User: The target is a DUF6922 domain-containing protein from Capnocytophaga: MKSAFLDKKFRDCIHPRVFWDCNFEELDIKKDKVFIIGRVLMRGTDKEIHFIEDNFSLKEIKEAVEKSTEVDDICVNYYRKLYLYESRRK

The starting binder is a nanobody: QVQLVESGGGLVQPGGSLRLSCAASRSLSRSNIMGWYRQAPGKERESVASHTGIGETNYADSVKGRFTISRDNAKNTVYLQMNSLKPEDTAVYYCTTRIVFRGEESWGQGTQVTVSS

A model of the two together, with the target as the first chain:
């Protein structure tokens, strides 16, 4: 139920062109989380990146970019830094 | 994408001040770095100042102590306060933004600043 709602938001907010090399209709926001997060961060528009930031916690994003083969070190280091910054403010 | 509109340029005497504004067409996240570049006639564009979404600022050596970048997230606006202006500050000033980990920048149309007697 939560997965179906998030999956609908994903399909409404993210243009299929971001996933040119696979079957967009078969992507699942939960099963393919690491891949989807990494791809959108590197290939999406600012609005599509904001979708990722609005719908996943900083911890989830940090862990996803650490596992992803889609992202570069700049992206990984940015989300690690942001996660530490937010953790220190608590 | 995001549209940026600069304002506040003009003609000013040496030693004077100007405040540039840059309004963004949509809300910017803390992942957006905001910046000012300038280009004088016959010269390449150069970075002047930048402001990250977590408050980190950077300045070109030529403007440190004279220019201040600030950001008003509620208004989606970034400012450049320019004090103690010199003739060498004469340029078209451009507002920019990008996501910190991306290379793509959005640019405004530019605003002319002229420092002359």
């Amino acid at each position: 139920m939560k997965s179906a709602f998030l999956d609908k938001k994903f399909r409404d907010c993210i243009h299929p062109r971001v996933f040119w090399d696979c079957n967009f209709e078969e992507l699942d926001i939960k099963k393919d989380k690491v891949f989807i997060i990494g791809r959108v961060l590197m290939r999406g528009t600012d609005k599509e990146i904001h979708f990722i930031e609005d719908n996943f916690s900083l911890k989830e994003i940090k862990e996803a970019v650490e596992k992803s083969t889609e992202v570069d070190d700049i992206c990984v280091n940015y989300y690690r830094k942001l996660y530490l910054y937010e953790s220190r403010r608590k | 994408q995001v549209q940026l509109v600069e304002s506040g340029g003009g003609l000013v005497q040496p030693g004077g001040s100007l405040r540039l504004s840059c309004a963004a067409s949509r809300s910017l996240s803390r992942s957006n770095i905001m910046g000012w570049y300038r280009q004088a006639p016959g010269k390449e564009r150069e970075s002047v100042a930048s402001h990250t979404g977590i408050g980190e600022t950077n300045y070109a050596d030529s403007v440190k102590g004279r220019f201040t970048i600030s950001r008003d997230n509620a208004k989606n606006t970034v400012y450049l306060q320019m004090n103690s202006l010199k003739p060498e500050d004469t340029a078209v000033y451009y507002c920019t933004t990008r996501i910190v980990f991306r290379g793509e920048e959005s640019w405004g149309q530019g605003t002319q600043v002229t420092v002359s007697s």

Where do they meet?

Model: The site is mostly helical. The target offers hydrophobic surface at Leu41, Met42, Ile74, Cys75, Tyr78 and Tyr79, continuing to Leu82 and Tyr85, with acidic Asp46 and Glu53 nearby. Numbering runs sequentially along each chain, without an antibody scheme. All structures and binding effects here are computed and would need checking by experiment.

User: What if the binder changes arginine 30 to serine, phenylalanine 101 to leucine and arginine 102 to tyrosine?

Model: In CDR1, Arg30 touches target Leu82 and pairs with Glu86. In CDR3, Phe101 nestles among target Leu41, Ile74, Cys75, Tyr78 and Tyr79, while Arg102 hydrogen-bonds to the target backbone at Leu41, Met42 and Gly44. Predicted affinity falls sharply. No reliable complex emerges, so the mutations cannot be judged separately.

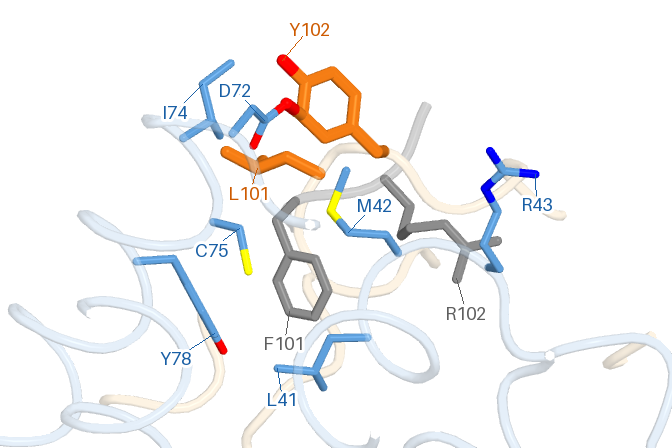
Arginine 102 to tyrosine and phenylalanine 101 to leucine, with old side chains gray, new ones orange and target residues, including Leu41, Met42 and Tyr78, blue. Throughout, dashed lines are the polar contacts of just the one model drawn; the text counts only contacts that most of the models share.

User: How about asparagine 32 to histidine, phenylalanine 101 to arginine and arginine 102 to methionine?

Model: Asn32 grazes target Asp46 and His50, Phe101 occupies the hydrophobic pocket, and Arg102 holds the adjacent target backbone. This candidate falls far in predicted affinity and has no dependable pose. Burying a charge in that pocket may contribute.

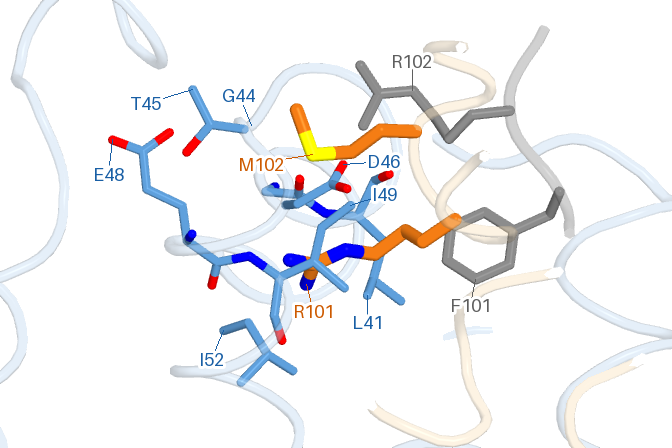
Phenylalanine 101 to arginine and arginine 102 to methionine, overlaid on the earlier pose near target Leu41, Gly44 and Asp46.

User: And arginine 26 to tyrosine, serine 27 to glutamate, arginine 30 to proline and phenylalanine 101 to methionine?

Model: Arg26 lies near the like-charged target Lys47, Ser27 brushes target His50, Arg30 pairs with target Glu86, and Phe101 fills the pocket. The result is a steep fall in predicted affinity, with the placement uncertain. Losing the ring and salt bridge could outweigh any relief from repulsion.

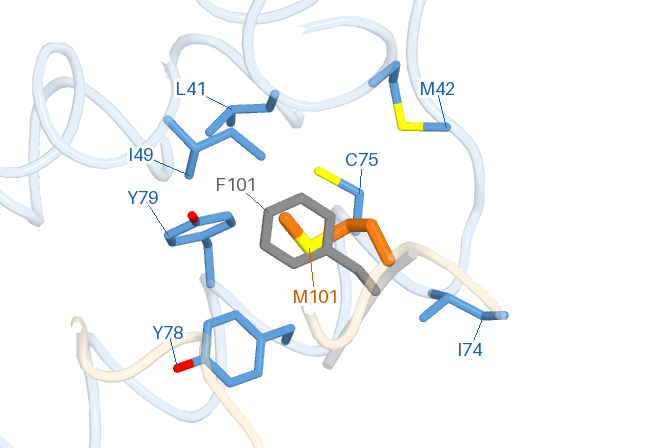
Phenylalanine 101 to methionine among target Leu41, Ile74 and Tyr79.

User: What about serine 29 to threonine, asparagine 32 to serine, isoleucine 99 to valine and arginine 102 to leucine?

Model: Ser29 touches target His50 and hydrogen-bonds to Glu53. Asn32 skims target Asp46, Ile99 rests against target Asp46 and Ile49, and Arg102 bonds to the target backbone. Predicted affinity falls heavily, leaving no trustworthy structure. One possible cost is that leucine's side chain cannot donate hydrogen bonds.

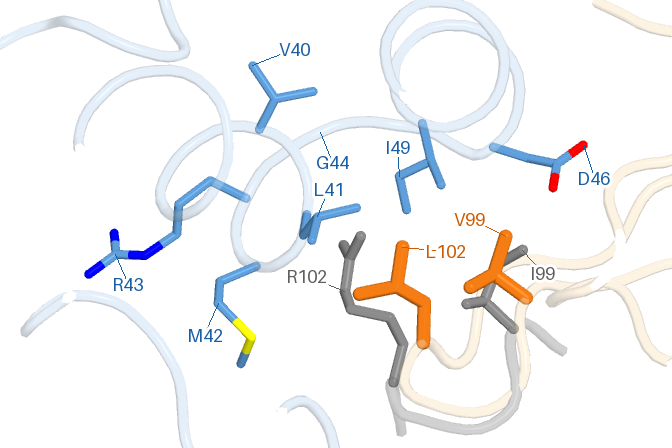
Arginine 102 to leucine and isoleucine 99 to valine beside target Met42, Gly44 and Ile49.

User: Suppose the mutations are arginine 26 to lysine and serine 29 to aspartate?

Model: Arg26 neighbors target Lys47, and Ser29 bonds to target Glu53. Predicted affinity falls a long way. The pose is unresolved, but aspartate might repel that glutamate.

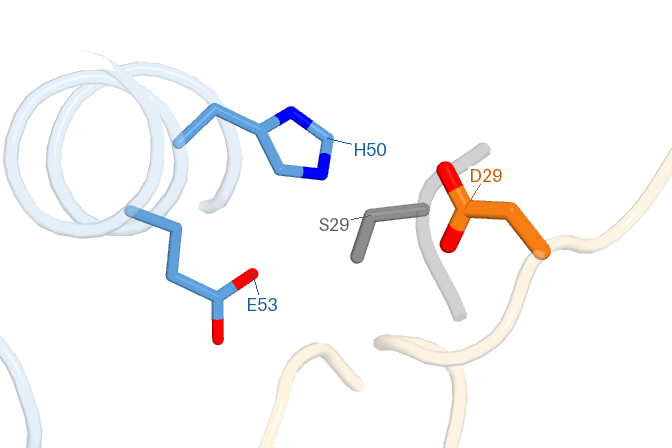
Serine 29 to aspartate beside target His50 and Glu53.

User: What comes of serine 31 to proline, asparagine 32 to lysine and phenylalanine 101 to serine?

Model: Ser31 hydrogen-bonds to target Glu53 and Tyr78, Asn32 lightly meets target Asp46, and Phe101 sits in the pocket. There is a large fall in predicted affinity, with no credible pose. Serine probably leaves the pocket unfilled, and proline may distort CDR1.

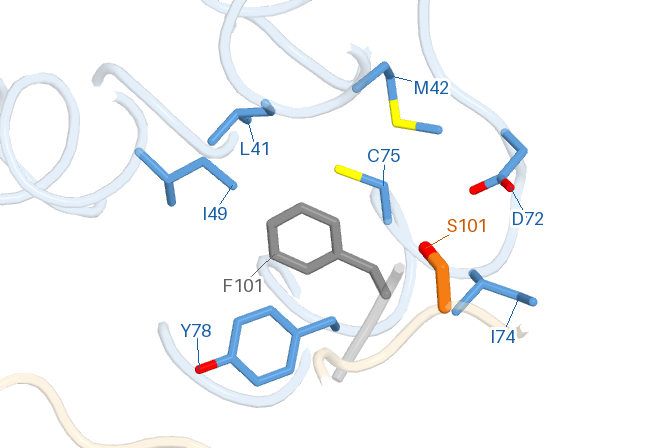
Phenylalanine 101 to serine, overlaid on the earlier pose near target Leu41, Ile74 and Tyr78.

User: And serine 27 to aspartate with phenylalanine 101 to tryptophan?

Model: Ser27 hardly reaches target His50, while Phe101 contacts the pocket from target Leu41 to Tyr79. Predicted affinity rises, and this candidate replaces the start as the incumbent, the best design so far. Asp27 meets target Lys47. Trp101 gives up target Tyr78, reaches Met42 and hydrogen-bonds to the Leu41 backbone. Its larger ring and NH donor plausibly suit a greasy pocket edged by backbone, although neither mutation is isolated. Binder Ser31 also switches a hydrogen bond from target Tyr78 to Tyr79.

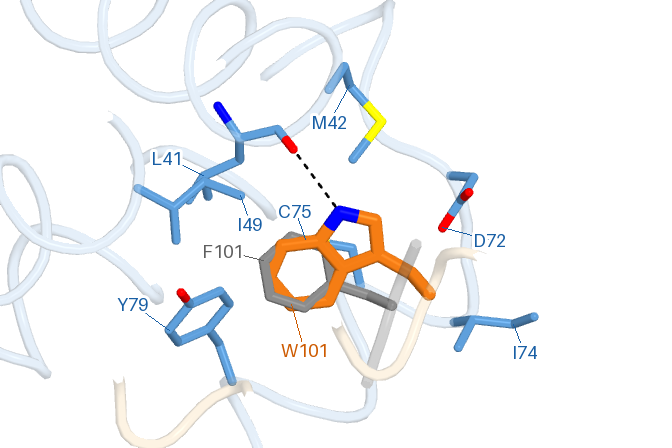
Phenylalanine 101 to tryptophan among target Leu41, Met42 and Tyr79.

User: From there, what about serine 29 to valine, arginine 30 to glycine and asparagine 32 to leucine?

Model: In the incumbent, Ser29 touches target His50, Arg30 engages target Leu82 and Glu86, and Asn32 hydrogen-bonds to target Asp46. Predicted affinity falls. Val29 and Leu32 meet target Glu53 and His50 respectively, and Gly30 keeps only a backbone bond to target Tyr78. The new packing apparently fails to repay the lost polar interactions.

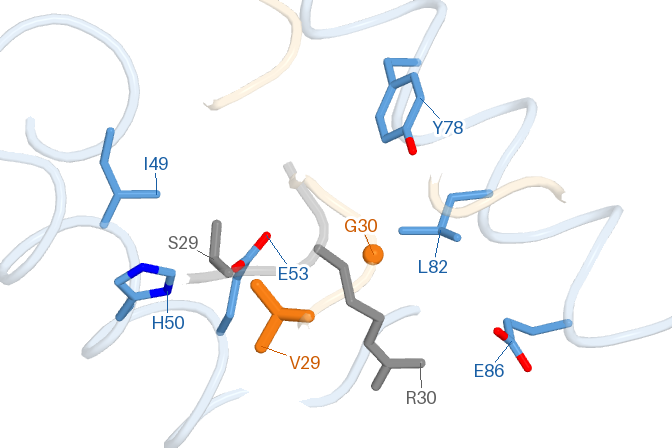
Arginine 30 to glycine and serine 29 to valine near target Glu53, Leu82 and Glu86.

User: How do serine 31 to asparagine and valine 100 to arginine fare?

Model: Ser31 bonds to target Glu53 and Tyr79, and Val100 leans on target Tyr78. Predicted affinity falls steeply, and the binder cannot be placed reliably. Both replacements are larger, so crowding is possible.

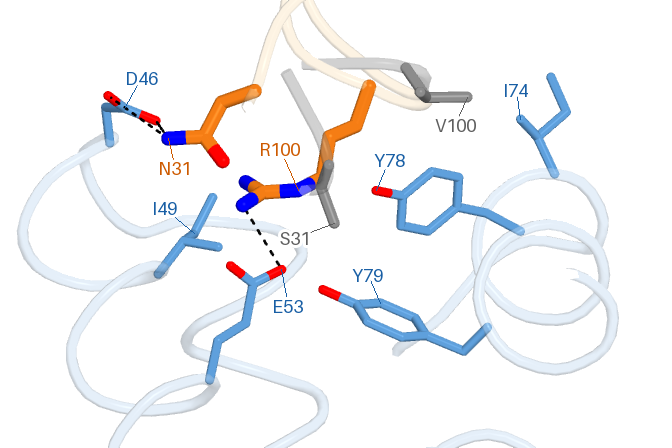
Serine 31 to asparagine and valine 100 to arginine around target Glu53, Tyr78 and Tyr79.

User: What about serine 29 to tyrosine with glutamate 56 to aspartate?

Model: Ser29 rests on target His50, while Glu56 in CDR2 has no consistent partner. Here predicted affinity falls. Tyr29 reaches target His50, Glu53 and Asp54, hydrogen-bonding to the last, and Asp56 stays free. Binder Ser31 loses its bond to target Tyr79, so the added bulk may disturb the loop.

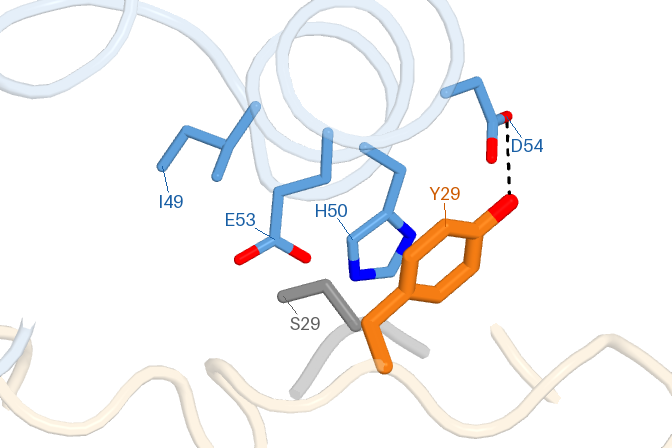
Serine 29 to tyrosine beside target His50, Glu53 and Asp54.

User: And aspartate 27 to serine, serine 31 to valine, asparagine 32 to arginine and isoleucine 54 to valine?

Model: Asp27 touches target Lys47, Ser31 bonds to target Glu53 and Tyr79, and Asn32 to target Asp46. Ile54 in CDR2 covers target Lys81, Leu82 and Tyr85. Predicted affinity rises, and all four mutations pass into the incumbent. Val31 lies against target Tyr78 and Tyr79, Arg32 forms a salt bridge with target Asp46, Val54 adds target Tyr78, and the Ser27 backbone bonds to target His50. The gain likely combines nonpolar packing on the rings with charge matching.

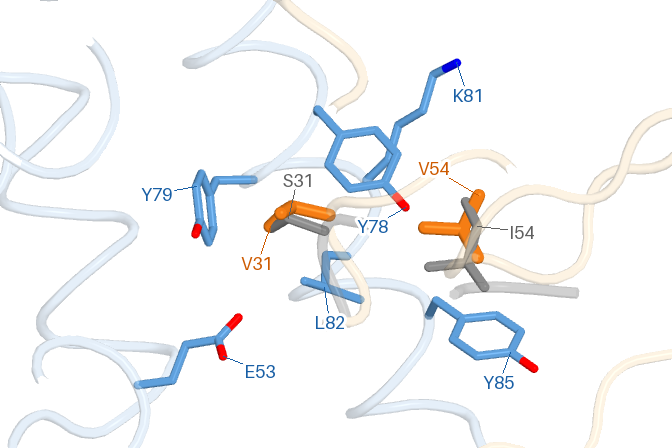
Isoleucine 54 to valine and serine 31 to valine near target Tyr78, Tyr79 and Tyr85.

User: What happens with arginine 30 to glutamate, valine 100 to threonine and arginine 102 to valine?

Model: Arg30 pairs with target Glu86, Val100 touches target Tyr78, and Arg102 bonds to the target backbone. Predicted affinity falls sharply, and the binder shifts. Glu30 loses steady contact, Thr100 moves to target Thr45, Asp46 and Ile49, and Val102 merely touches target Met42. Both arginines may help hold the orientation.

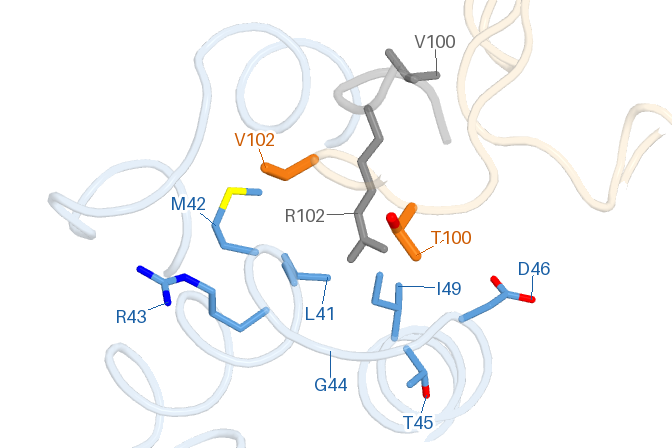
Arginine 102 to valine and valine 100 to threonine near target Met42, Thr45 and Asp46.

User: How about serine 27 to leucine and valine 100 to tryptophan?

Model: Ser27 bonds through its backbone to target His50, and Val100 sits against target Tyr78. Predicted affinity falls far below the incumbent's. The new side chains touch the same partners, but binder Val31, Gly53 and Val54 lose their links to target Tyr79, Tyr78 and Tyr85 respectively. Extra bulk may pry the neighboring loops away.

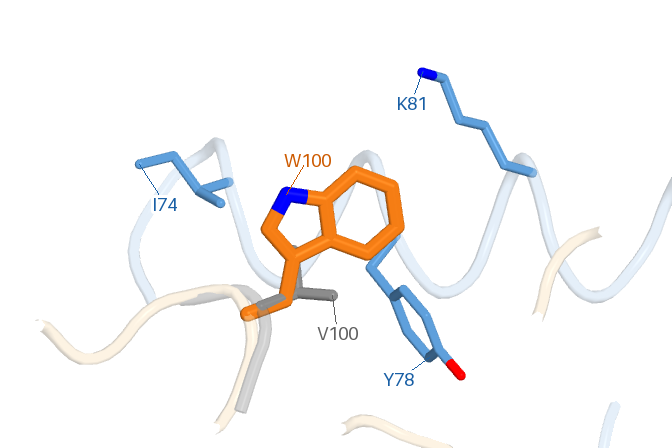
Valine 100 to tryptophan beside target Ile74, Tyr78 and Lys81.

User: And arginine 30 to asparagine, tryptophan 101 to tyrosine and arginine 102 to methionine?

Model: Arg30 engages target Leu82 and Glu86, while Trp101 fills the pocket and, like Arg102, bonds to the target backbone. A large fall in predicted affinity follows. Without a dependable pose, contacts cannot explain it.

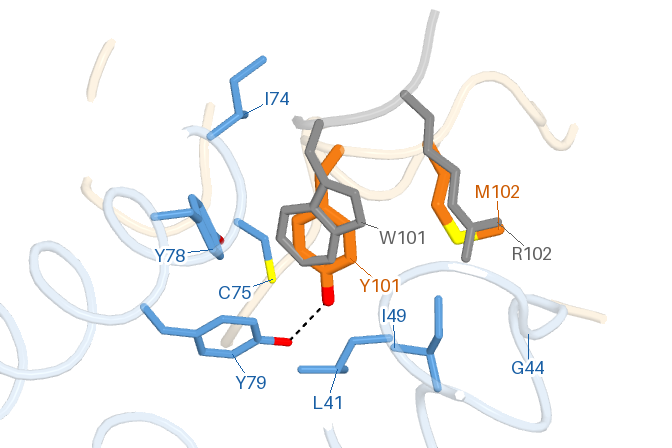
Tryptophan 101 to tyrosine and arginine 102 to methionine near target Leu41, Gly44 and Tyr79.

User: What about valine 31 to serine with tryptophan 101 to phenylalanine?

Model: Val31 covers target Tyr78 and Tyr79, and Trp101 bonds to target Leu41 within the pocket. Restoring these starting residues makes predicted affinity fall greatly. Phe101 still contacts the pocket broadly but lacks the hydrogen bond, and Ser31 keeps only target Tyr78, which binder Gly53 and Val54 both release. This supports the valine and tryptophan as a pair, without dividing the credit.

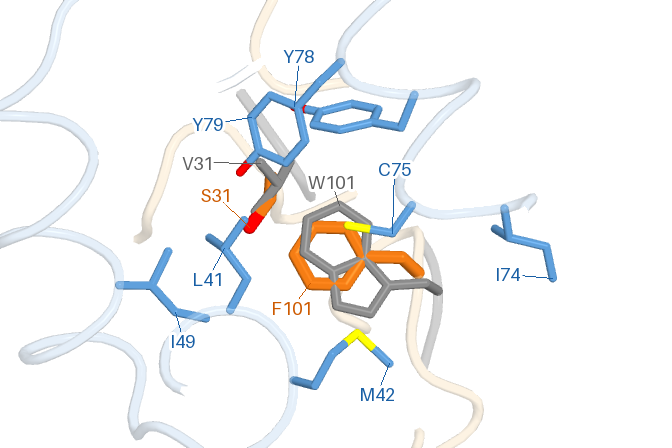
Tryptophan 101 to phenylalanine and valine 31 to serine among target Leu41, Tyr78 and Tyr79.

User: How do leucine 28 to isoleucine, glycine 53 to valine and glutamate 105 to tyrosine fare?

Model: Binder Leu28 and Glu105 have no lasting target contact, and the Gly53 backbone bonds to target Tyr78. Predicted affinity rises, making this candidate the incumbent. Val53 meets target Tyr85 and binder Thr52 gains target Tyr78, though Ser27 loses its bond to target His50. Fuller CDR2 packing is a likely reason, but Ile28 and Tyr105, still without steady contacts, could act indirectly.

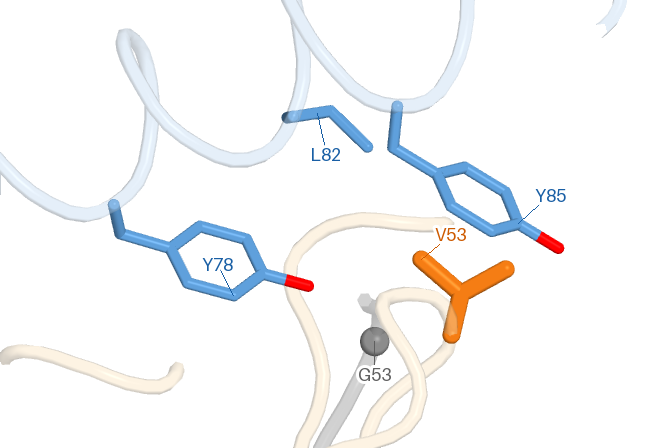
Glycine 53 to valine beside target Tyr78, Leu82 and Tyr85.

User: Which design is best overall?

Model: That candidate, with a confidently modelled interface and predicted affinity far above the start: QVQLVESGGGLVQPGGSLRLSCAASRSISRVRIMGWYRQAPGKERESVASHTVVGETNYADSVKGRFTISRDNAKNTVYLQMNSLKPEDTAVYYCTTRIVWRGEYSWGQGTQVTVSS

It carries Ile28, Val31, Arg32, Val53, Val54, Trp101 and Tyr105.

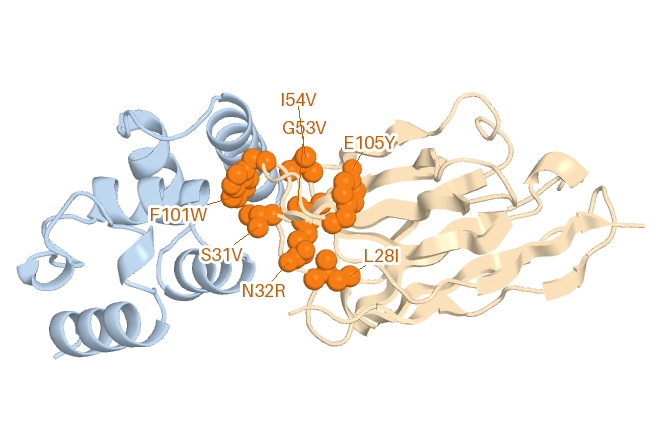
The final complex, with the target pale blue, the binder pale orange and side chains that differ from the start as orange spheres.

User: So what does this target want from a binder?

Model: The predictions favor tryptophan at binder position 101, filling the hydrophobic pocket and bonding to the target Leu41 backbone, with Arg102 donating to the backbone at target Gly44. They favor compact nonpolar side chains, here valines at 31, 53, 54 and 100, along the target helix from Tyr78 to Tyr85. Complementary charges surround this core: in the final model, binder Arg32 pairs with target Asp46, Arg30 now with target Glu53, and Glu56 with target Lys81.

They disfavor smaller or charged residues at binder position 101, replacing Arg30 or Arg102, bulk at 100, and anything larger than serine at 29. Since every candidate combines mutations, these preferences at single positions remain inferences.